Engineer: The target is an Activator of Hsp90 ATPase homologue 1/2-like C-terminal domain-containing protein, and the binder is an 89-residue minibinder.

Target sequence: MATSTVTLTMARRFQTTEEKVFAAWTKPELMKKWLFSSEATNQKAVNQPVQGGSWEIIDRRGGTDYRAIGHYIEVSPPHKLVFTFEMPQFNSLEDRITVWISSVENSVEMAFIQEIVVPHEEGWTDEDVKRAGMEFTGQSEEGWDQMFQNLQQLVEQPAGNEME

Starting design: MTRAEELIKYLRGLLEGSAESEEERREGEEFVRELEELFEKHERGGATPEEIREMKRKYRRFRRRNRNKSNFSPIAFYLIQMLLLMMER

Structure prediction before any mutation:
């Protein structure tokens, strides 16, 4: 099956610290609250945030497990993560995600970049490929937007501000 | 079980397990049922291009209504997108 790659770029600003945003991406007890799962539905959250380490989230809904996994290419606390993302029960397509975290005055800016691998169906034209890439990008953006709203609530809540 | 049947099973479980009301549960069940029926028709060569376009419109409306609900995730969007792409053969 032929594939192509499209790039999704998003940016968010949070009223918090770099360390709290980085922790929300890397500590399993925080990850399970927003990343591909929720506190009520998470069945597994494990993470080894070092170059070559792995991560895994399992969310259970309707009696079925939904598994997201990957490994780290680069981990530079608290400013940068580069890791892979796939859902092996669905296919073997592996996306690459880059997260940048930087301070801007009294807030944190997070840049999110996902290189999305788009599978092609046989007989597609160049226009079909382009349309699929736009559709996957739009769908991924909406999903990440929802998860980033949860991330924002997590890192901006008073309890999160007291983790130091 | 075919590839499509397997993906529909995952989608049904996700939507059912994520519903926050009886209305949401029924909406999700109806969406999956209609998608499954169209897919079965497609595999027999009976689905028309217009039926497929209508299903894509139903998906866009369904997505818009559920965009900001906690019951949607990149996993749900990914599954639906994969299924829709499989019908464009």
């Amino acid at each position: 099956m032929a594939t192509s790659t499209v790039t999704l770029t998003m940016a968010r600003r949070f009223q918090t610290t770099e360390e709290k945003v980085f922790a929300a991406w890397t500590k399993p007890e925080l990850m399970k609250k927003w990343l591909f799962s929720s506190e009520a539905t998470n069945q597994k959250a494990v993470n080894q945030p070092v170059q070559g380490g792995s991560w895994e989230i399992i969310d259970r809904r309707g009696g079925t497990d939904y598994r997201a996994i990957g490994h780290y290419i680069e981990v530079s606390p608290p400013h940068k993560l580069v890791f892979t993302f796939e859902m092996p029960q669905f296919n073997s397509l592996e996306d690459r995600i880059t997260v940048w975290i930087s301070s801007v005055e009294n807030s944190v800016e997070m840049a999110f970049i996902q290189e999305i691998v788009v599978p092609h169906e046989e007989g597609w034209t160049d226009e079909d490929v382009k349309r699929a890439g736009m559709e996957f990008t739009g769908q991924s953006e909406e999903g990440w937007d929802q998860m980033f709203q949860n991330l924002q609530q997590l890192v901006e809540q008073p309890a999160g501000n007291e983790m130091e | 079980m075919t590839r499509a049947e397997e993906l529909i099973k995952y989608l049904r479980g996700l939507l059912e397990g994520s519903a926050e009301s009886e209305e949401e549960r029924r909406e999700g069940e109806e969406f999956v049922r209609e998608l499954e029926e169209l897919f079965e028709k497609h595999e027999r060569g009976g689905a028309t291009p217009e039926e497929i376009r209508e299903m894509k419109r139903k998906y866009r409306r369904f997505r818009r209504r559920n965009r900001n609900k906690s019951n949607f995730s990149p996993i749900a969007f990914y599954l639906i997108q994969m299924l829709l792409l499989m019908m464009e053969r």

What is the site like?

Analyst: It spans the target's helical stretch from R131 to N150, strand residues such as R61 and Y66, and loops carrying F36, M87 and F90. All structures and outcomes here come from computation, not experiment.

Engineer: What does F72P do in the binder's loop before helix 4?

Analyst: It ranks better. F72 only grazes target Q146, whereas proline rests against it and may also stiffen the loop. P72 enters the working design.

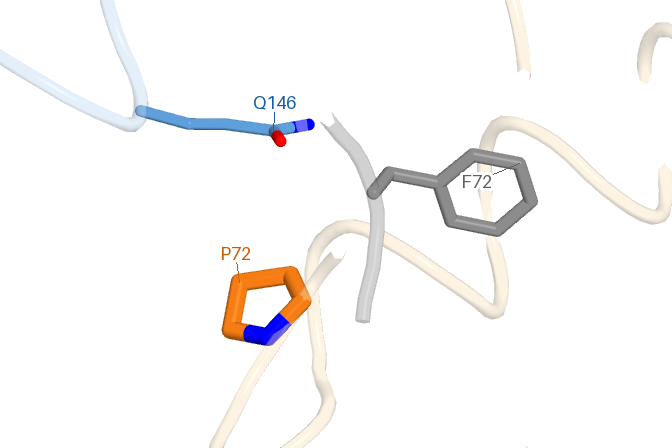
F72P beside target Q146, with the old side chain gray, the new one orange and target residues blue. Dashes in these pictures mark polar contacts in a single prediction; the text goes by what most predictions agree on, which may be fewer bonds.

Engineer: How about G13F in helix 1, R63Q in helix 3 and P74W in helix 4?

Analyst: Together they bring a large predicted loss, with no reliable placement of the binder. R63's salt bridge to target E142 is forfeited, and tryptophan may crowd target G143 and M147, but no single edit can be blamed.

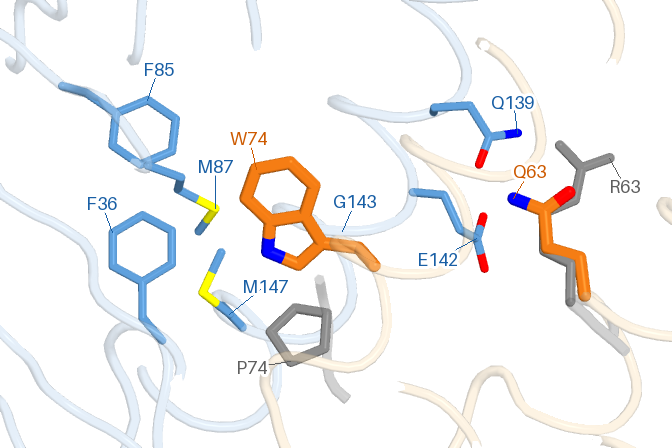
P74W and R63Q with target residues including E142, G143 and M147.

Engineer: And I75P in helix 4?

Analyst: Predicted affinity falls. Isoleucine touches target F36, Y66, M87 and F90, while proline reaches only M87 and F90. Thinner hydrophobic coverage may be the cost in this design, so I75 stays.

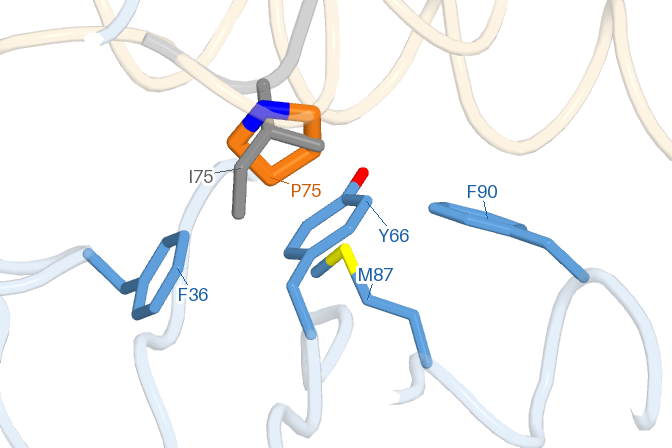
I75P among target F36, Y66, M87 and F90.

Engineer: What about G17E in helix 1 with S73T in helix 4?

Analyst: That variant ranks far worse, and its binding mode is uncertain. G17 skims target R61 and G62, and S73 lies against R61. Either larger side chain could be short of room.

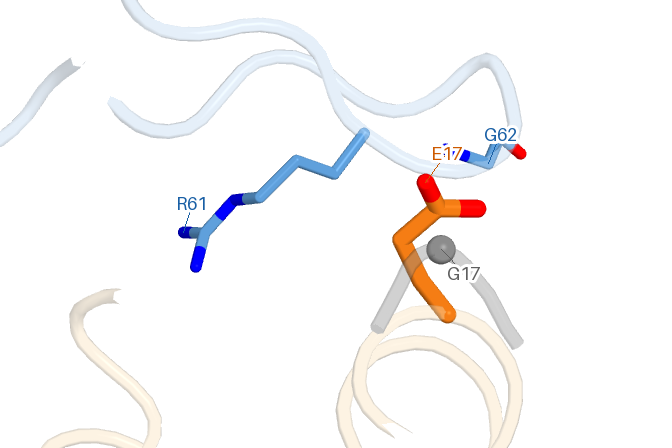
G17E near target R61 and G62.

Engineer: Suppose helix 3 takes R63S and N66L?

Analyst: The pair is predicted to impair binding. The salt bridge from R63 to target E142 goes, as does N66's faint contact with target Q146. Neither replacement holds a stable contact, and the lost charge pair is a plausible cause.

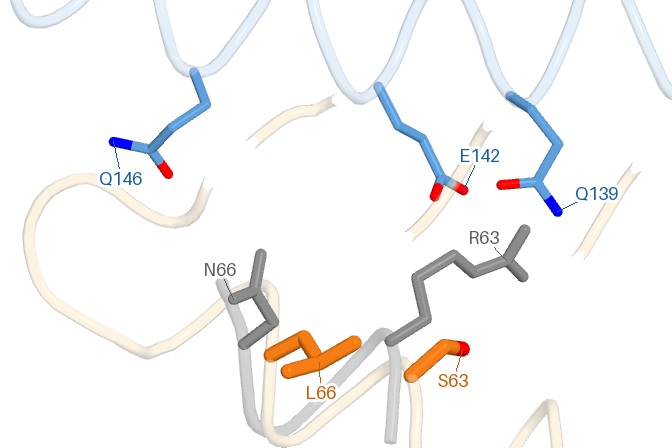
R63S and N66L with target Q139, E142 and Q146.

Engineer: What comes of I75T and L79I, both in helix 4?

Analyst: A predicted loss. I79 still meets target F90 as leucine does, but the smaller, polar T75 gives up target F36 and Y66. That may matter, although the two effects cannot be separated.

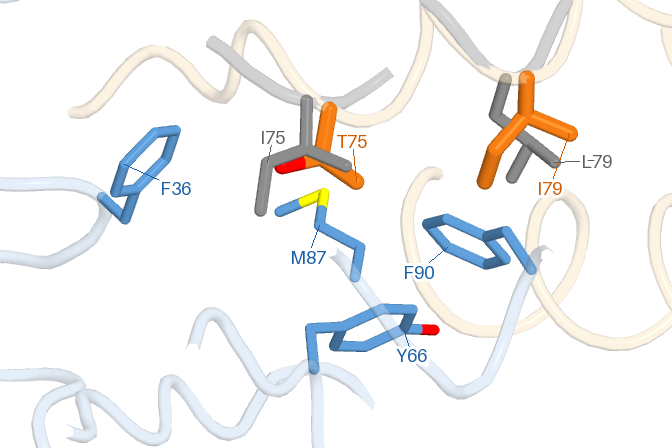
I75T and L79I with target F36, Y66, M87 and F90.

Engineer: And L79N alone?

Analyst: Predicted affinity falls steeply, leaving no trustworthy model of the complex. Leucine lies against the ring of target F90, and a polar amide probably suits that greasy contact poorly. L79 stays.

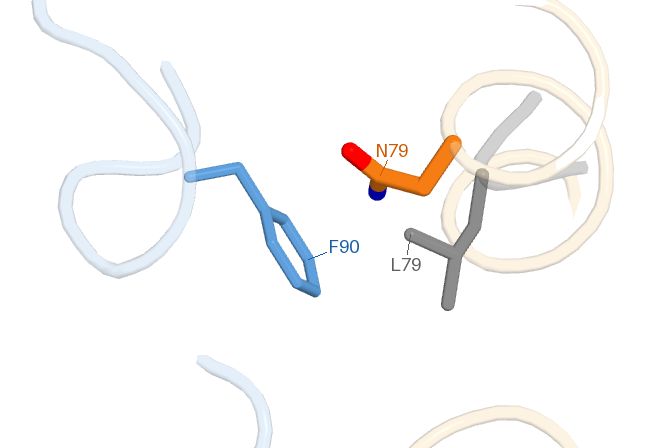
L79N beside target F90.

Engineer: How does G13D fare in helix 1?

Analyst: It gives a large predicted gain and joins the working design. Glycine hardly touches the target, whereas aspartate contacts and hydrogen-bonds to target T64. Binder K56 also gains a salt bridge to target E135. Replacing flexible glycine may itself steady the helix, so the new bonds need not be the cause.

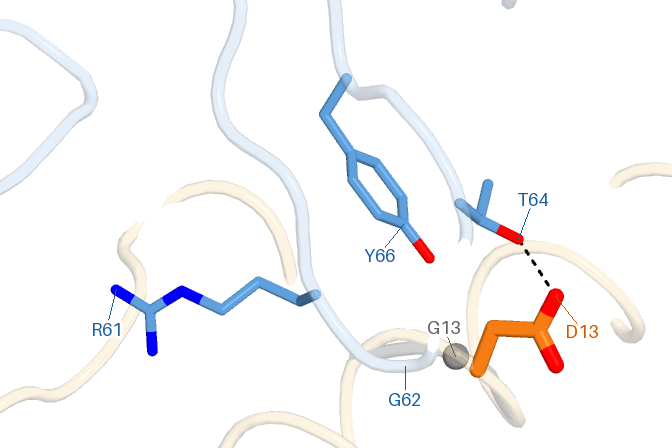
G13D with target R61, G62, T64 and Y66.

Engineer: What about R67N in helix 3?

Analyst: It ranks worse, so R67 stays. Arginine forms a salt bridge with target E142, while the short, neutral asparagine only brushes target Q146. The charge pair seems useful in this arrangement.

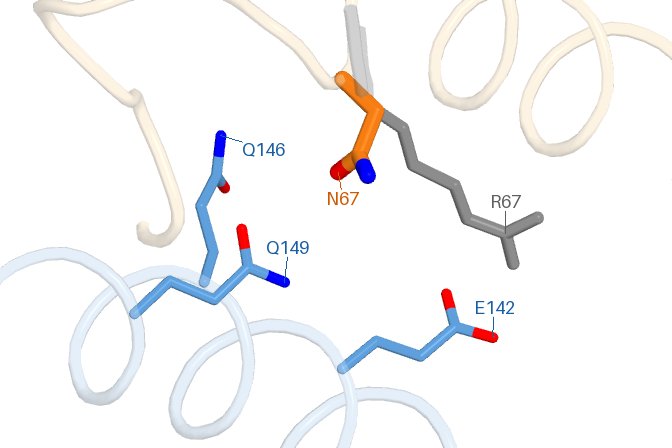
R67N with target E142, Q146 and Q149.

Engineer: And G17D with Q81N in helix 4?

Analyst: The predicted loss is large, and the binder has no dependable position. Q81 hydrogen-bonds to target E135 and lies along target F136 and Q139, which shorter asparagine may not reach. Alternatively, position 17 may lack room for an acidic side chain, as with G17E.

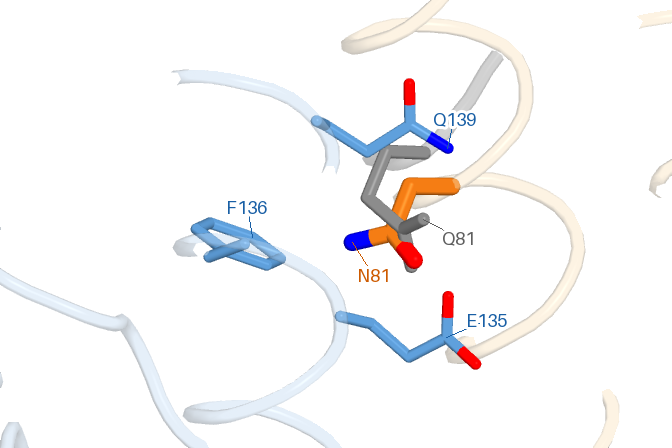
Q81N with target E135, F136 and Q139.

Engineer: What happens with L14F in helix 1 and P74Y?

Analyst: Predicted affinity rises, and both are kept. F14 retains leucine's contacts with target R61 and Y66. Proline 74 touches target G143, Q146 and M147, whereas tyrosine nestles among target F36, F85, S140, G143, W144 and M147. Filling that largely hydrophobic pocket is the likelier explanation, though neither edit is tested alone. Nearby binder backbone gains hydrogen bonds to target Q146 and N150, while R67 loses its salt bridge.

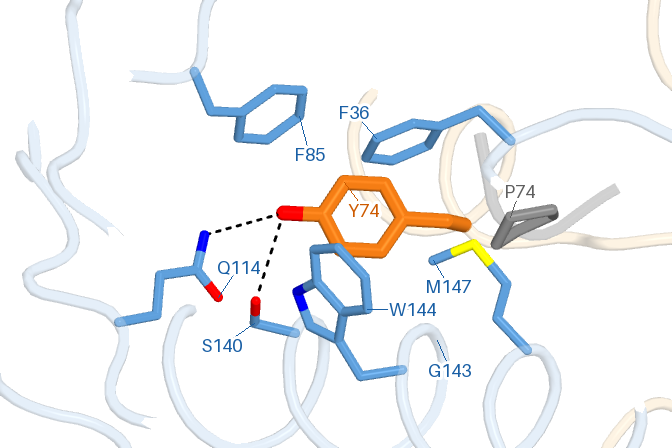
P74Y with target F36, F85, Q114, S140, G143, W144 and M147.

Engineer: How about D13M with N71Q in the loop?

Analyst: The variant ranks about the same and is not adopted. Methionine still touches target T64 without the hydrogen bond, and Q71, like asparagine, only skims the area around target S38. That bond looks dispensable.

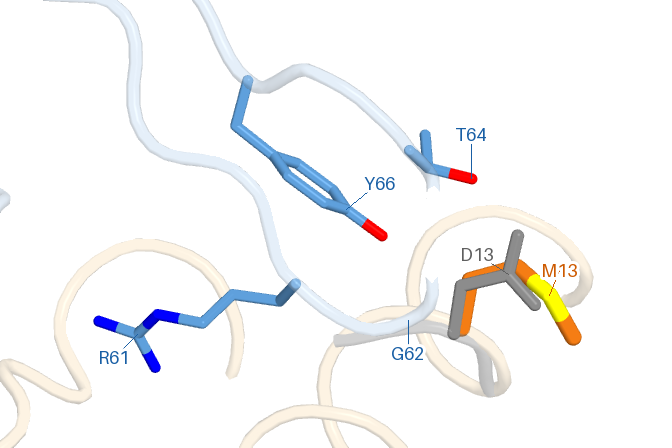
D13M with target R61, G62, T64 and Y66.

Engineer: And R67Y, N71S and Y78F in helix 4?

Analyst: Predicted affinity holds level, so the working design stands. Y67 hydrogen-bonds to target D145 and Q149, and S71 to target S38, where the old residues make only faint contacts. F78 keeps tyrosine's contacts with target M87, F90, F136 and Q139 but loses its hydrogen bond to target N91. These changes may cancel, or each may matter little.

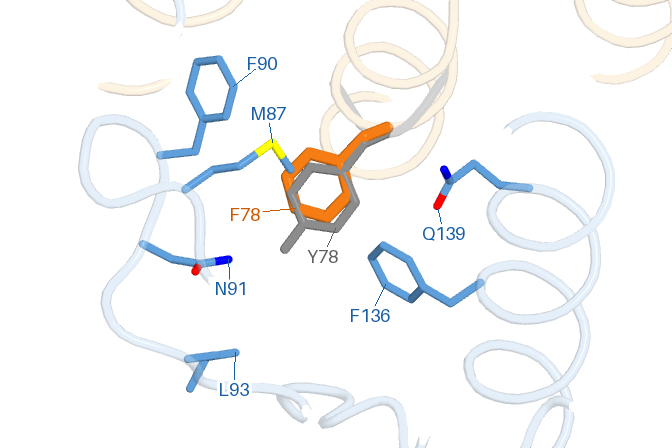
Y78F with target M87, F90, N91, L93, F136 and Q139.

Engineer: What do Y10H, F14V and S18G do to helix 1?

Analyst: They are predicted to impair binding severely, and no convincing complex emerges. Y10 covers target T64, Y66, Q89 and F90, F14 covers target R61 and Y66, and S18 hydrogen-bonds to that R61. Shrinking all three probably strips too much from this face.

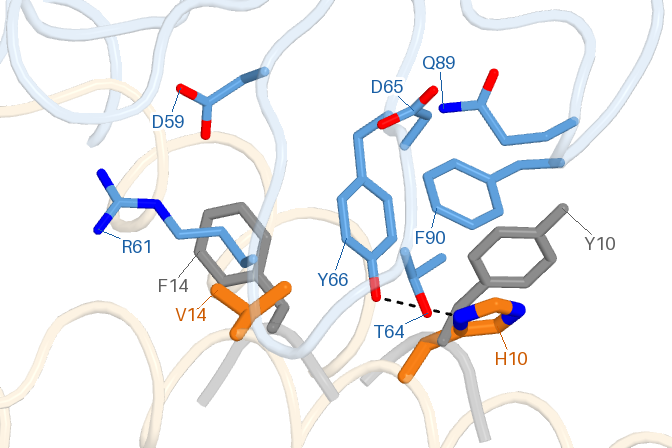
Y10H and F14V with target residues including R61, T64, Y66 and F90.

Engineer: What about R67K, S70K in the loop and M82L in helix 4?

Analyst: This variant ranks better, and all three enter the working design. K67 remains marginal near target Q146, K70 keeps the backbone hydrogen bond to target N150, and L82 meets target F136 as methionine does. Binder Y74 adds a contact with target M87, but the contacts offer no clear explanation.

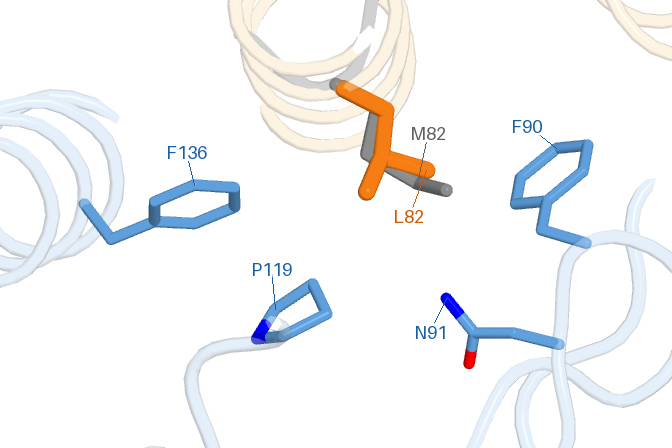
M82L with target F90, N91, P119 and F136.

Engineer: How does I75P fare in this setting?

Analyst: There is no appreciable predicted change, and I75 stays. Proline keeps target Y66 and F90 but lets go of M87. Unlike before, Y74 now covers target F36 and M87, which may make isoleucine less necessary.

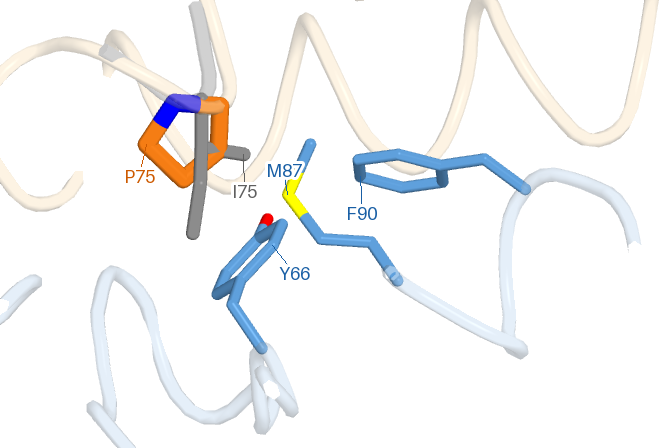
I75P with target Y66, M87 and F90.

Engineer: And D13A?

Analyst: It ranks about level, so D13 remains. Alanine loses the hydrogen bond to target T64 and scarcely touches the target. With methionine also tolerated, the earlier gain may owe more to removing glycine than to adding aspartate.

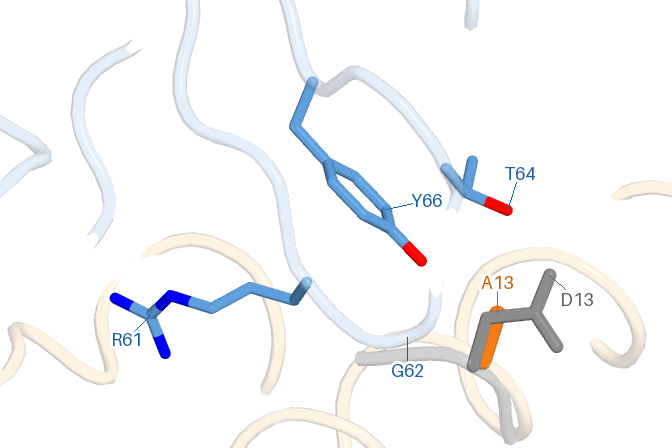
D13A with target R61, G62, T64 and Y66.

Engineer: What about I75P with L85N and M86L, further along helix 4?

Analyst: Predicted affinity is essentially unchanged, and none is kept. P75 drops target Y66. L85 touches target P119, E121, W124 and F136, while asparagine retains only W124. Position 86 stays at the fringe, near target E121. This end of the helix appears forgiving.

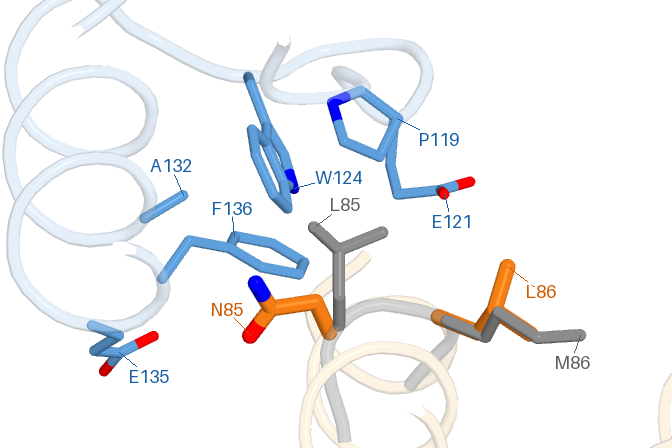
L85N and M86L with target P119, E121, W124, A132, E135 and F136.

Engineer: Which design is best overall?

Analyst: The one carrying G13D, L14F, R67K, S70K, F72P, P74Y and M82L. It ranks far better than the start, with a confidently predicted interface.

Final design: MTRAEELIKYLRDFLEGSAESEEERREGEEFVRELEELFEKHERGGATPEEIREMKRKYRRFRRRNKNKKNPSYIAFYLIQLLLLMMER

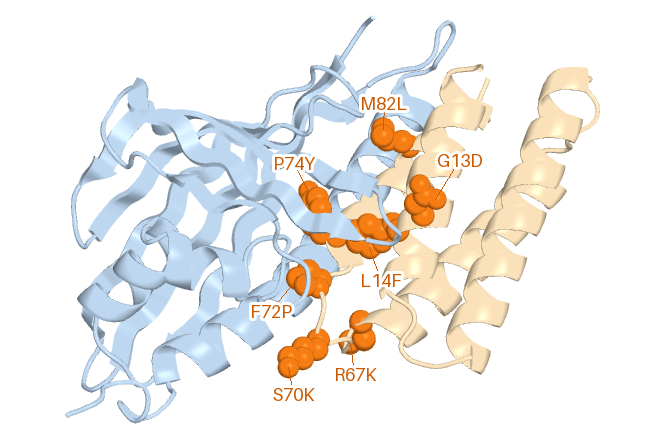
The whole final complex, with the target pale blue, the binder pale orange and side chains that differ from the start as orange spheres.

Engineer: So what does this target want from a binder?

Analyst: The predictions favor a hydrophobic center on helix 4: tyrosine at 74 in the pocket by target F36 and W144, an aromatic ring at 78, and a nonpolar residue such as leucine at 79 against target F90. Proline suits the loop at 72. On helix 1 they favor large side chains at 10 and 14 over target Y66, and aspartate, alanine or methionine at 13. Around the edge, they support keeping R63 by target E142 and Q81 by target E135, though both are changed only alongside other edits. Positions 67, 71, 75 and 85 look tolerant in designs carrying Y74.

They argue against asparagine at 79 and glycine at 13. On the weaker evidence of combined edits, they also disfavor acidic residues at 17, tryptophan at 74 and shrinking the contact face of helix 1.